Side-chain substitutions in a nanobody against a fructose PTS IIA component

The starting design was a 112-residue nanobody modelled against the fructose IIA component of the Erysipelothrix phosphotransferase system (PTS), resting on a largely helical surface through its CDR3 loop and neighbouring framework. All structures and outcomes here were computed, with each sequence change judged by a prediction of the interface and none by experiment.

Target sequence: MIGIIVTGHGRFAEGLSSSVELIAGAQPQYKSVLFLEESGPEKLSSDLKEAIAEVNTGEGVLVFTDLKGGTPFKESVMIAMNHTDVHVLAGTNLPMLLEASLMRLSEPAIYDFAKSLAETGASQVELFEMPEAEEASDDFSDGI

Starting nanobody sequence: EVQLVESGGGLVQAGGSLRLSCVASGIKVERHELAWYRQPPGNERDWVATIEGDKITYADSVKGRFTVSRDNAKNTLYLQMNSLEPEDTATYYCWDWENFIWGQGTLVTVSS

Structure prediction before any mutation:
Amino acid sequence: MIGIIVTGHGRFAEGLSSSVELIAGAQPQYKSVLFLEESGPEKLSSDLKEAIAEVNTGEGVLVFTDLKGGTPFKESVMIAMNHTDVHVLAGTNLPMLLEASLMRLSEPAIYDFAKSLAETGASQVELFEMPEAEEASDDFSDGI
Amino acid sequence: EVQLVESGGGLVQAGGSLRLSCVASGIKVERHELAWYRQPPGNERDWVATIEGDKITYADSVKGRFTVSRDNAKNTLYLQMNSLEPEDTATYYCWDWENFIWGQGTLVTVSS
Repeated sequence: MIGIIVTGHGRFAEGLSSSVELIAGAQPQYKSVLFLEESGPEKLSSDLKEAIAEVNTGEGVLVFTDLKGGTPFKESVMIAMNHTDVHVLAGTNLPMLLEASLMRLSEPAIYDFAKSLAETGASQVELFEMPEAEEASDDFSDGI
Repeated sequence: EVQLVESGGGLVQAGGSLRLSCVASGIKVERHELAWYRQPPGNERDWVATIEGDKITYADSVKGRFTVSRDNAKNTLYLQMNSLEPEDTATYYCWDWENFIWGQGTLVTVSS
């Protein structure tokens, strides 16, 4: 099964992972790696390498990071540039992690799966707008 | 199209010096976070140095020996390598954190 790592600033990884556990239950091959400012990037890199090795059973690993260009993202990308079975996502939200946790059971191709998860995350980010009968119906019908 | 092209590698004796160049196109080197990495034979790519704006950071193994600079007019990033040791033997790569691209690399061989 594809392994899952969640990493980000502060308690980002713990917070999102607590929601995943609440909604989807306990997850095997799934680890949170925190980036606390006092820990530094070297410890983060070491913790990421250990977590990746622990959850990788031969089908690869998805690493979910918070800010694109932040330290968790960069340390993850540096690991991935030497491992073709490690893929990094940024801008992680709960819909991405929920889909990853549930849909990895079908054993999808990891690269196409990663792309699909990024699309899911982006599609779930929106401002609620009150519908209006005349114009809003067209907007709702385009929401397929 | 964004491209990074490294040059300046070669064979040098221990204690010697080399200057590597990374010529960029499609970006402006002063506006991007750029880095040097190296890959020793049979090993993983290791971080060497990063430049973003006026901030330059170095790996401990190269501090005091390597210096990063850039020439904005030539759109070029440099790595000045002094007091070279056999352990510095590697292919050196330029990397752009905004576009996530490598150059093709330039080989540095330090003989004892």

Residues are numbered sequentially along each chain, without an antibody numbering scheme. In the nanobody's CDR3, W95 packed against target M81, W97 against K74, V77 and M78, and F100 against K68 and F73. Framework Y37 lay on target M78 and M81, and W102 on M81. Among the nanobody's polar residues, E33 in CDR1 formed a salt bridge with target K74, E44 touched N82, and the R45 backbone hydrogen-bonded to N82. Nanobody D60 sat near the like-charged target E42. Every substitution below was made in the nanobody, and each candidate was compared with the running best, initially this design.

The first candidate, E33D/W95R/F100V, altered the salt-bridge partner of target K74 and the aromatic rings on M81 and on K68 and F73. It was predicted to bind worse, and could not be placed on the target with confidence. Putting a charge beside methionine while shrinking a second hydrophobic side chain may have weakened the packing.

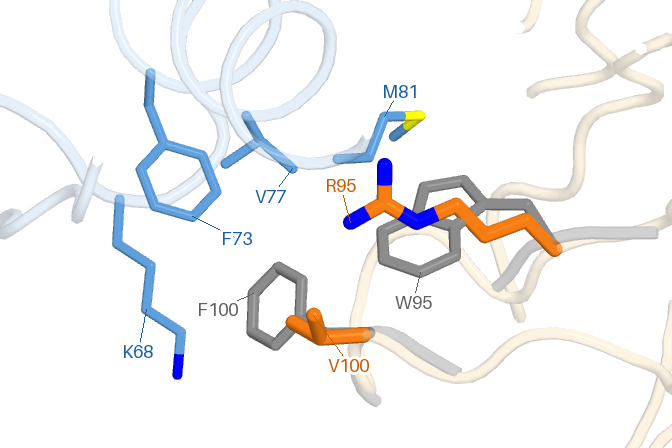
W95R and F100V laid onto the earlier pose, with old side chains in gray, new ones in orange and target K68, F73, V77 and M81 in blue. These views use one predicted model apiece and draw its polar contacts as dashes; the text counts only contacts that most of the models share.

E33S/W95L/F100V changed the same positions, which faced target K74, M81 and the K68/F73 pair. It ranked lower, again without a reliable pose. Leucine and valine are hydrophobic but cover less surface than the rings they replaced, and serine cannot form a salt bridge, so either kind of loss could have mattered.

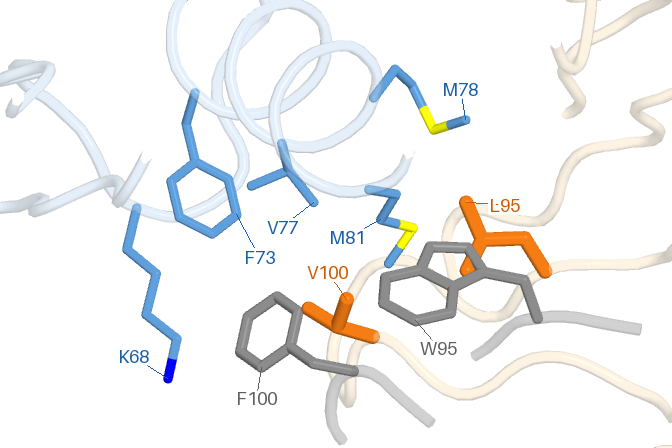
W95L and F100V near target K68, F73, M78 and M81.

In E33D/W97I/F100R, the acid facing target K74 was shortened, and both the tryptophan on K74, V77 and M78 and the phenylalanine on K68 and F73 were replaced. Predicted binding was reduced, and the placement was uncertain. Isoleucine lacks the broad face of tryptophan, and arginine may have been unwelcome near the target's lysines.

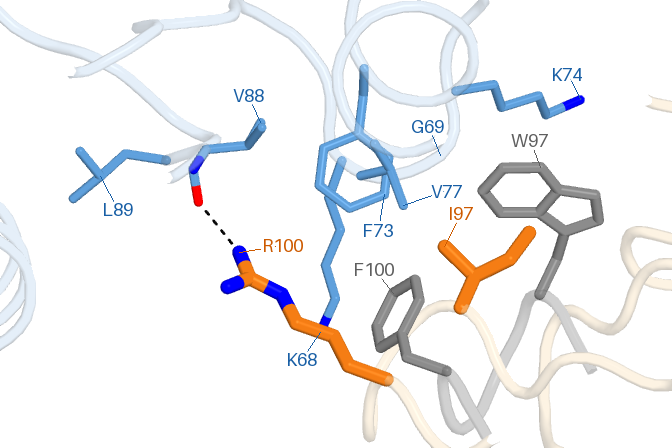
W97I and F100R near target K68, F73, K74 and V77.

E33D/W97S/F100Y revisited those positions, including the two rings that together spanned target K68, F73, K74, V77 and M78. It underperformed in silico and yielded no dependable complex. Tyrosine preserved a ring at 100, but serine removed nearly all the bulk at 97, plausibly leaving a gap.

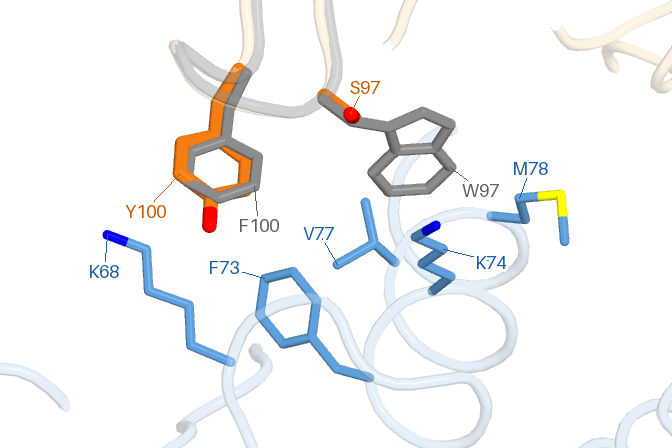
W97S and F100Y laid onto the earlier pose, near target F73, K74, V77 and M78.

E33A/F100Y changed only the partner of target K74 and the ring on K68 and F73. This candidate ranked lower, with its position unresolved. The tryptophans alone were apparently insufficient, although the lost charge and the added hydroxyl could not be assessed separately.

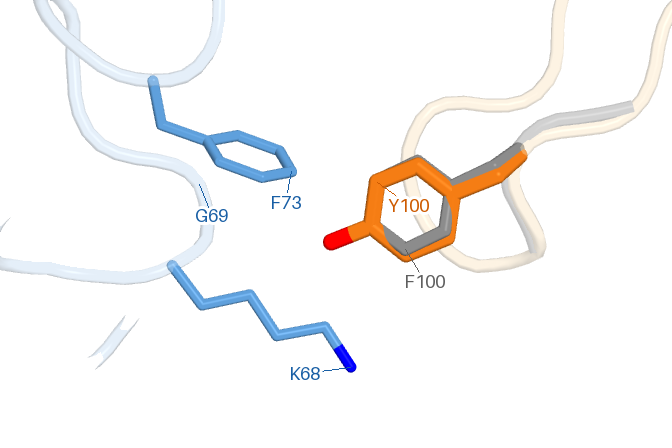
F100Y laid onto the earlier pose, near target K68, G69 and F73.

Next, E33F/F100L put a ring where the acid had met target K74, and an aliphatic side chain where the ring had met K68 and F73. Binding was predicted to be worse, and no trustworthy pose emerged. Phenylalanine can interact with a lysine through its ring face, but cannot balance its charge as glutamate does.

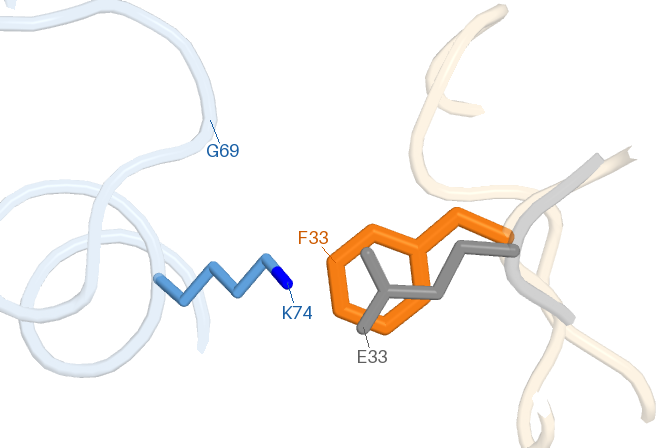
E33F laid onto the earlier pose, near target G69 and K74.

E33Y/W95V/F100D replaced the residues touching target K74, M81 and the K68/F73 pair, respectively. It underperformed in silico, leaving no pose firm enough to interpret. Aspartate at 100 might have complemented K68, but offered little to F73, and both the original salt bridge and the ring at 95 were removed at the same time.

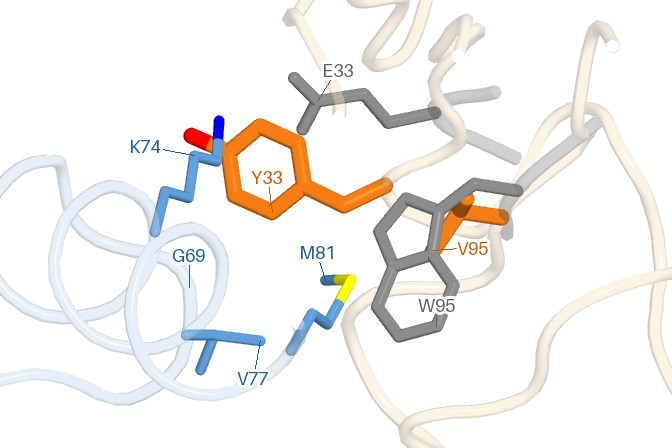
E33Y and W95V near target G69, K74, V77 and M81.

W97V/F100P was confined to CDR3, where the old rings covered target K74, V77 and M78 and the adjoining K68 and F73. Predicted binding fell and the placement was unreliable, even with E33 present. Both new side chains are small, and proline may also have distorted the loop by restricting its backbone.

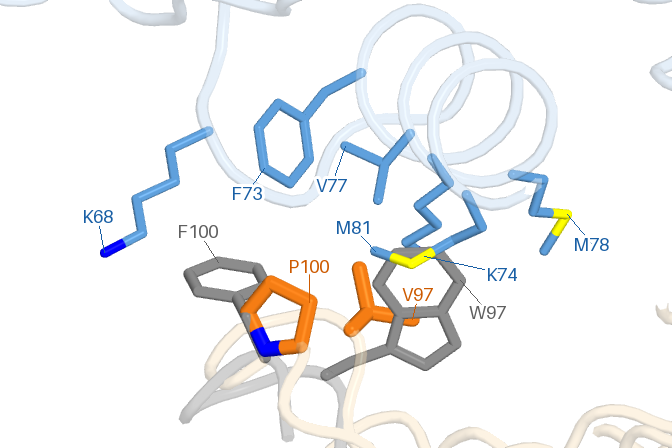
W97V and F100P near target F73, K74, V77 and M78.

T57D/W97Y/F100I combined changes to those same rings with one at T57, a CDR2 residue with no consistent target contact. The candidate ranked lower and had no convincing pose. Tyrosine kept position 97 aromatic, but its smaller ring, together with isoleucine at 100, may have covered the patch poorly.

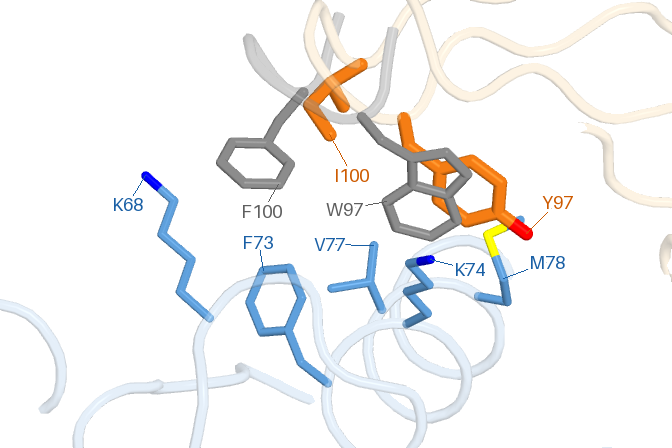
W97Y and F100I near target K68, F73, K74, V77 and M78.

W97N/F100K introduced polar side chains in place of the rings on target K74, V77 and M78 and on K68 and F73. It was predicted to bind worse, with no clear position on the target. Burying an amide and a charge against largely nonpolar surface is costly, which may explain the result.

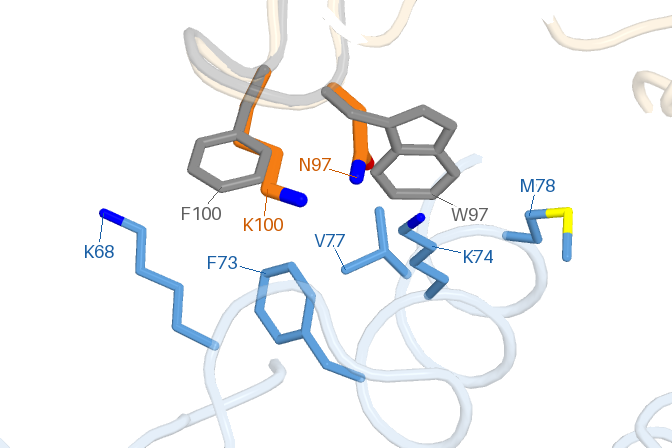
W97N and F100K laid onto the earlier pose, near target K68, F73, K74, V77 and M78.

W95Y/W97S changed the tryptophans on target M81 and on K74, V77 and M78, leaving E33 and F100 intact. It too ranked lower and lacked a reliable pose. Every candidate without W97 had fared this way, suggesting a need for its large ring, though it was never replaced alone.

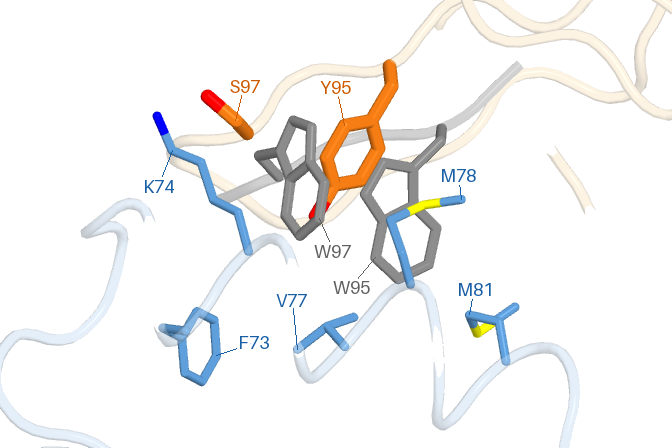
W95Y and W97S near target K74, V77, M78 and M81.

K28R/E33D/E52D kept each charge while changing the side chain that carried it. E33 had paired with target K74, whereas K28 in CDR1 and E52 in CDR2 had no persistent contacts. The candidate outperformed the starting design in silico and became the running best. D33 retained the salt bridge, R28 and D52 made no lasting contact, and the pose shifted. Nanobody E44 left target N82 and formed a salt bridge with K49, W47 packed against P41, and D60 gained a backbone hydrogen bond to E42, while F100 lost K68 and F73. The shorter acid may have encouraged this repositioning, but the three substitutions were not separated. Earlier candidates carrying E33D had all lost CDR3 rings as well, which could have masked any benefit.

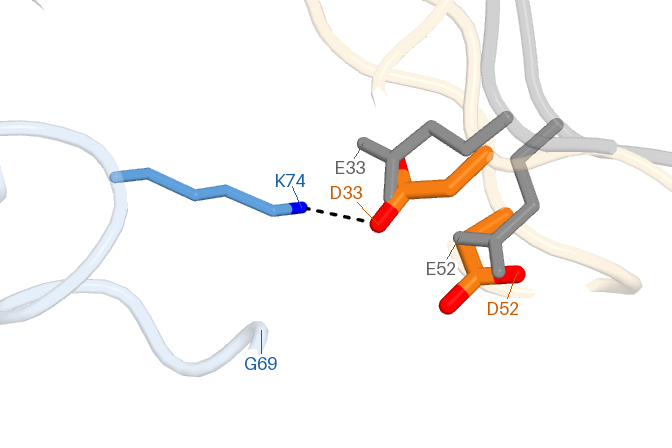
E33D and E52D, with target G69 and K74.

On this background came A59S/W95V. A59 in CDR2 only grazed target E42, and W95 now lay against M78 and M81. Predicted binding improved, and both substitutions were carried forward. S59 still just brushed E42, and V95 had no regular target contact. Elsewhere in the nanobody, F100 gained packing against target V77, W47 against E42, and E44 against N82 once more. Removing the bulky ring may have let its neighbours settle, although serine could also have contributed. W95V had appeared in a lower-ranking candidate too, but there the acid at 33 and the ring at 100 had been lost with it.

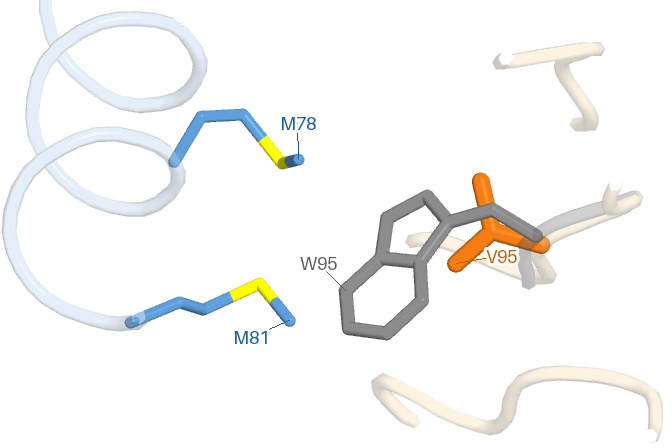
W95V beside target M78 and M81.

I56L/T57D altered adjacent CDR2 residues, neither in sustained contact with the target. Predicted binding was essentially unchanged, so the running best was kept. L56 and D57 made no steady contacts either, consistent with positions outside the interface.

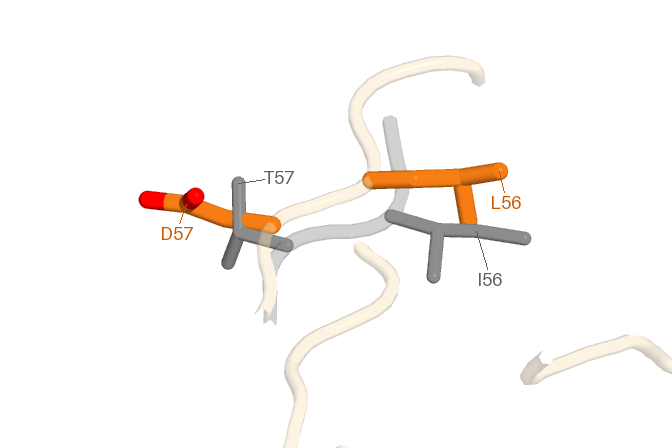
I56L and T57D, with no target residue close enough to draw.

R31D/T57D reversed a charge in CDR1 and added one in CDR2, at positions without stable target contacts. It ranked about level with the running best and was not adopted. Neither aspartate engaged the target, and nanobody W47 lost its packing against target E42, apparently at little cost.

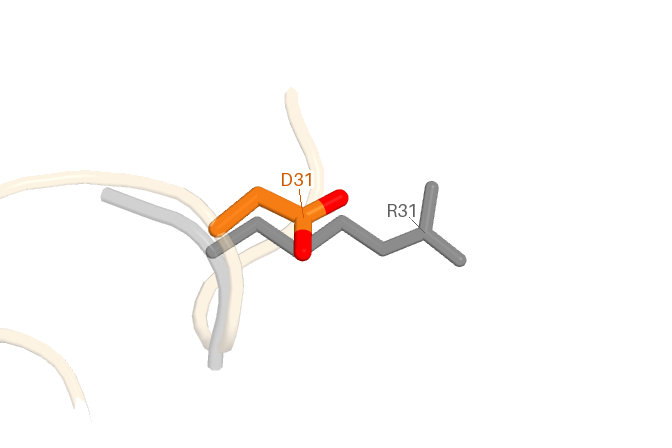
R31D, with no target residue close enough to draw.

T57D/E98N paired the CDR2 substitution with removal of a negative charge in CDR3, where E98 likewise had no consistent target contact. The candidate was predicted to bind better and became the running best. Neither new residue made a lasting contact, but nanobody W97 extended its packing to target F73, while W47's packing and D60's backbone hydrogen bond with E42 were lost. Since T57D had accompanied two neutral results, E98N was the likelier contributor, perhaps by adjusting the loop beside W97. It was not tested alone, however, and the contacts did not establish a cause.

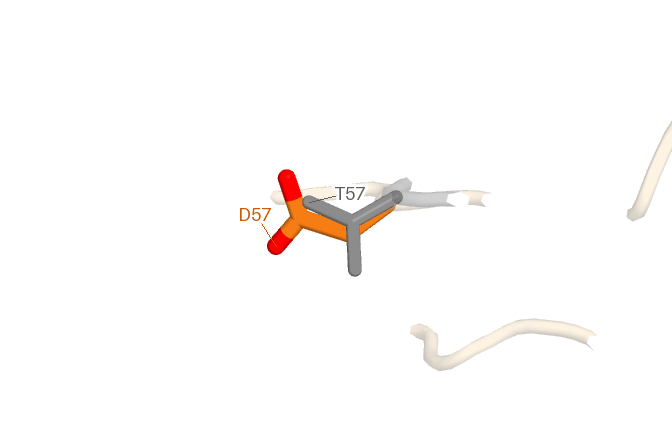
T57D, with no target residue close enough to draw.

D33E/F100L lengthened the acid paired with target K74 and replaced the ring that by now rested on V77 and M81. Predicted binding was greatly reduced, and the running best stood. E33 still formed the salt bridge, but L100 touched F73 instead of V77 and M81, and W97 lost its contact with F73. Leucine may have displaced the tryptophan while leaving the ring's former site uncovered, or the longer acid may have disturbed the fit. Keeping the salt bridge was evidently not enough.

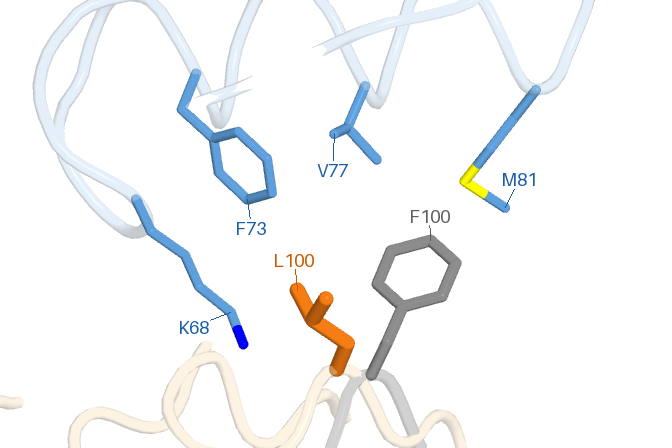
F100L near target K68, F73, V77 and M81.

The best design overall carried K28R/E33D/E52D/T57D/A59S/W95V/E98N. It ranked far higher than the start, though its predicted interface was only moderately confident.

Final nanobody sequence: EVQLVESGGGLVQAGGSLRLSCVASGIRVERHDLAWYRQPPGNERDWVATIDGDKIDYSDSVKGRFTVSRDNAKNTLYLQMNSLEPEDTATYYCVDWNNFIWGQGTLVTVSS

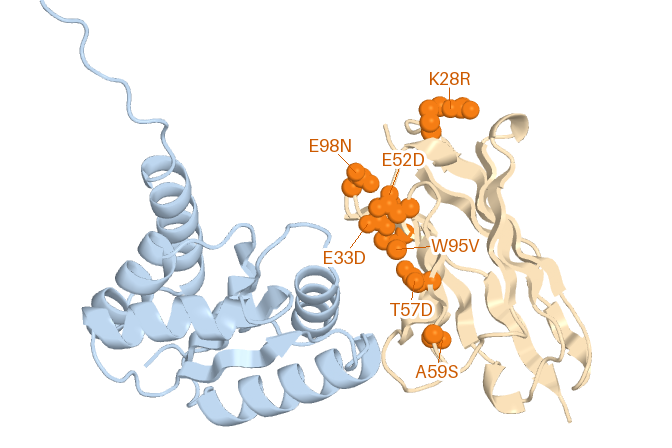
The final complex, with the target in pale blue, the nanobody in pale orange and side chains that differ from the start as orange spheres.

For this target, the predictions favored broad aromatic coverage of its F73, V77, M78 and M81 patch. Nanobody W97 spanned F73, K74, V77 and M78, and F100 covered V77 and M81, supported by Y37 on M78 and W102 on both methionines. They also favored an acid at 33 facing target K74, with aspartate in the highest-ranking designs. At the edge, nanobody E44 met target K49 and N82, and W47 met P41. These framework positions were never varied, nor was D60, which remained near the like-charged E42.

Position 95 did not need a large ring in the shifted pose, where valine served, and the best design had a neutral amide at 98. The changes to avoid, by these predictions, were loss of the negative charge at 33 and replacement of W97 or F100, whether by aliphatic, polar or charged residues or even by tyrosine. Because all substitutions were made in combination, the evidence supported this arrangement as a whole more firmly than any single residue in it.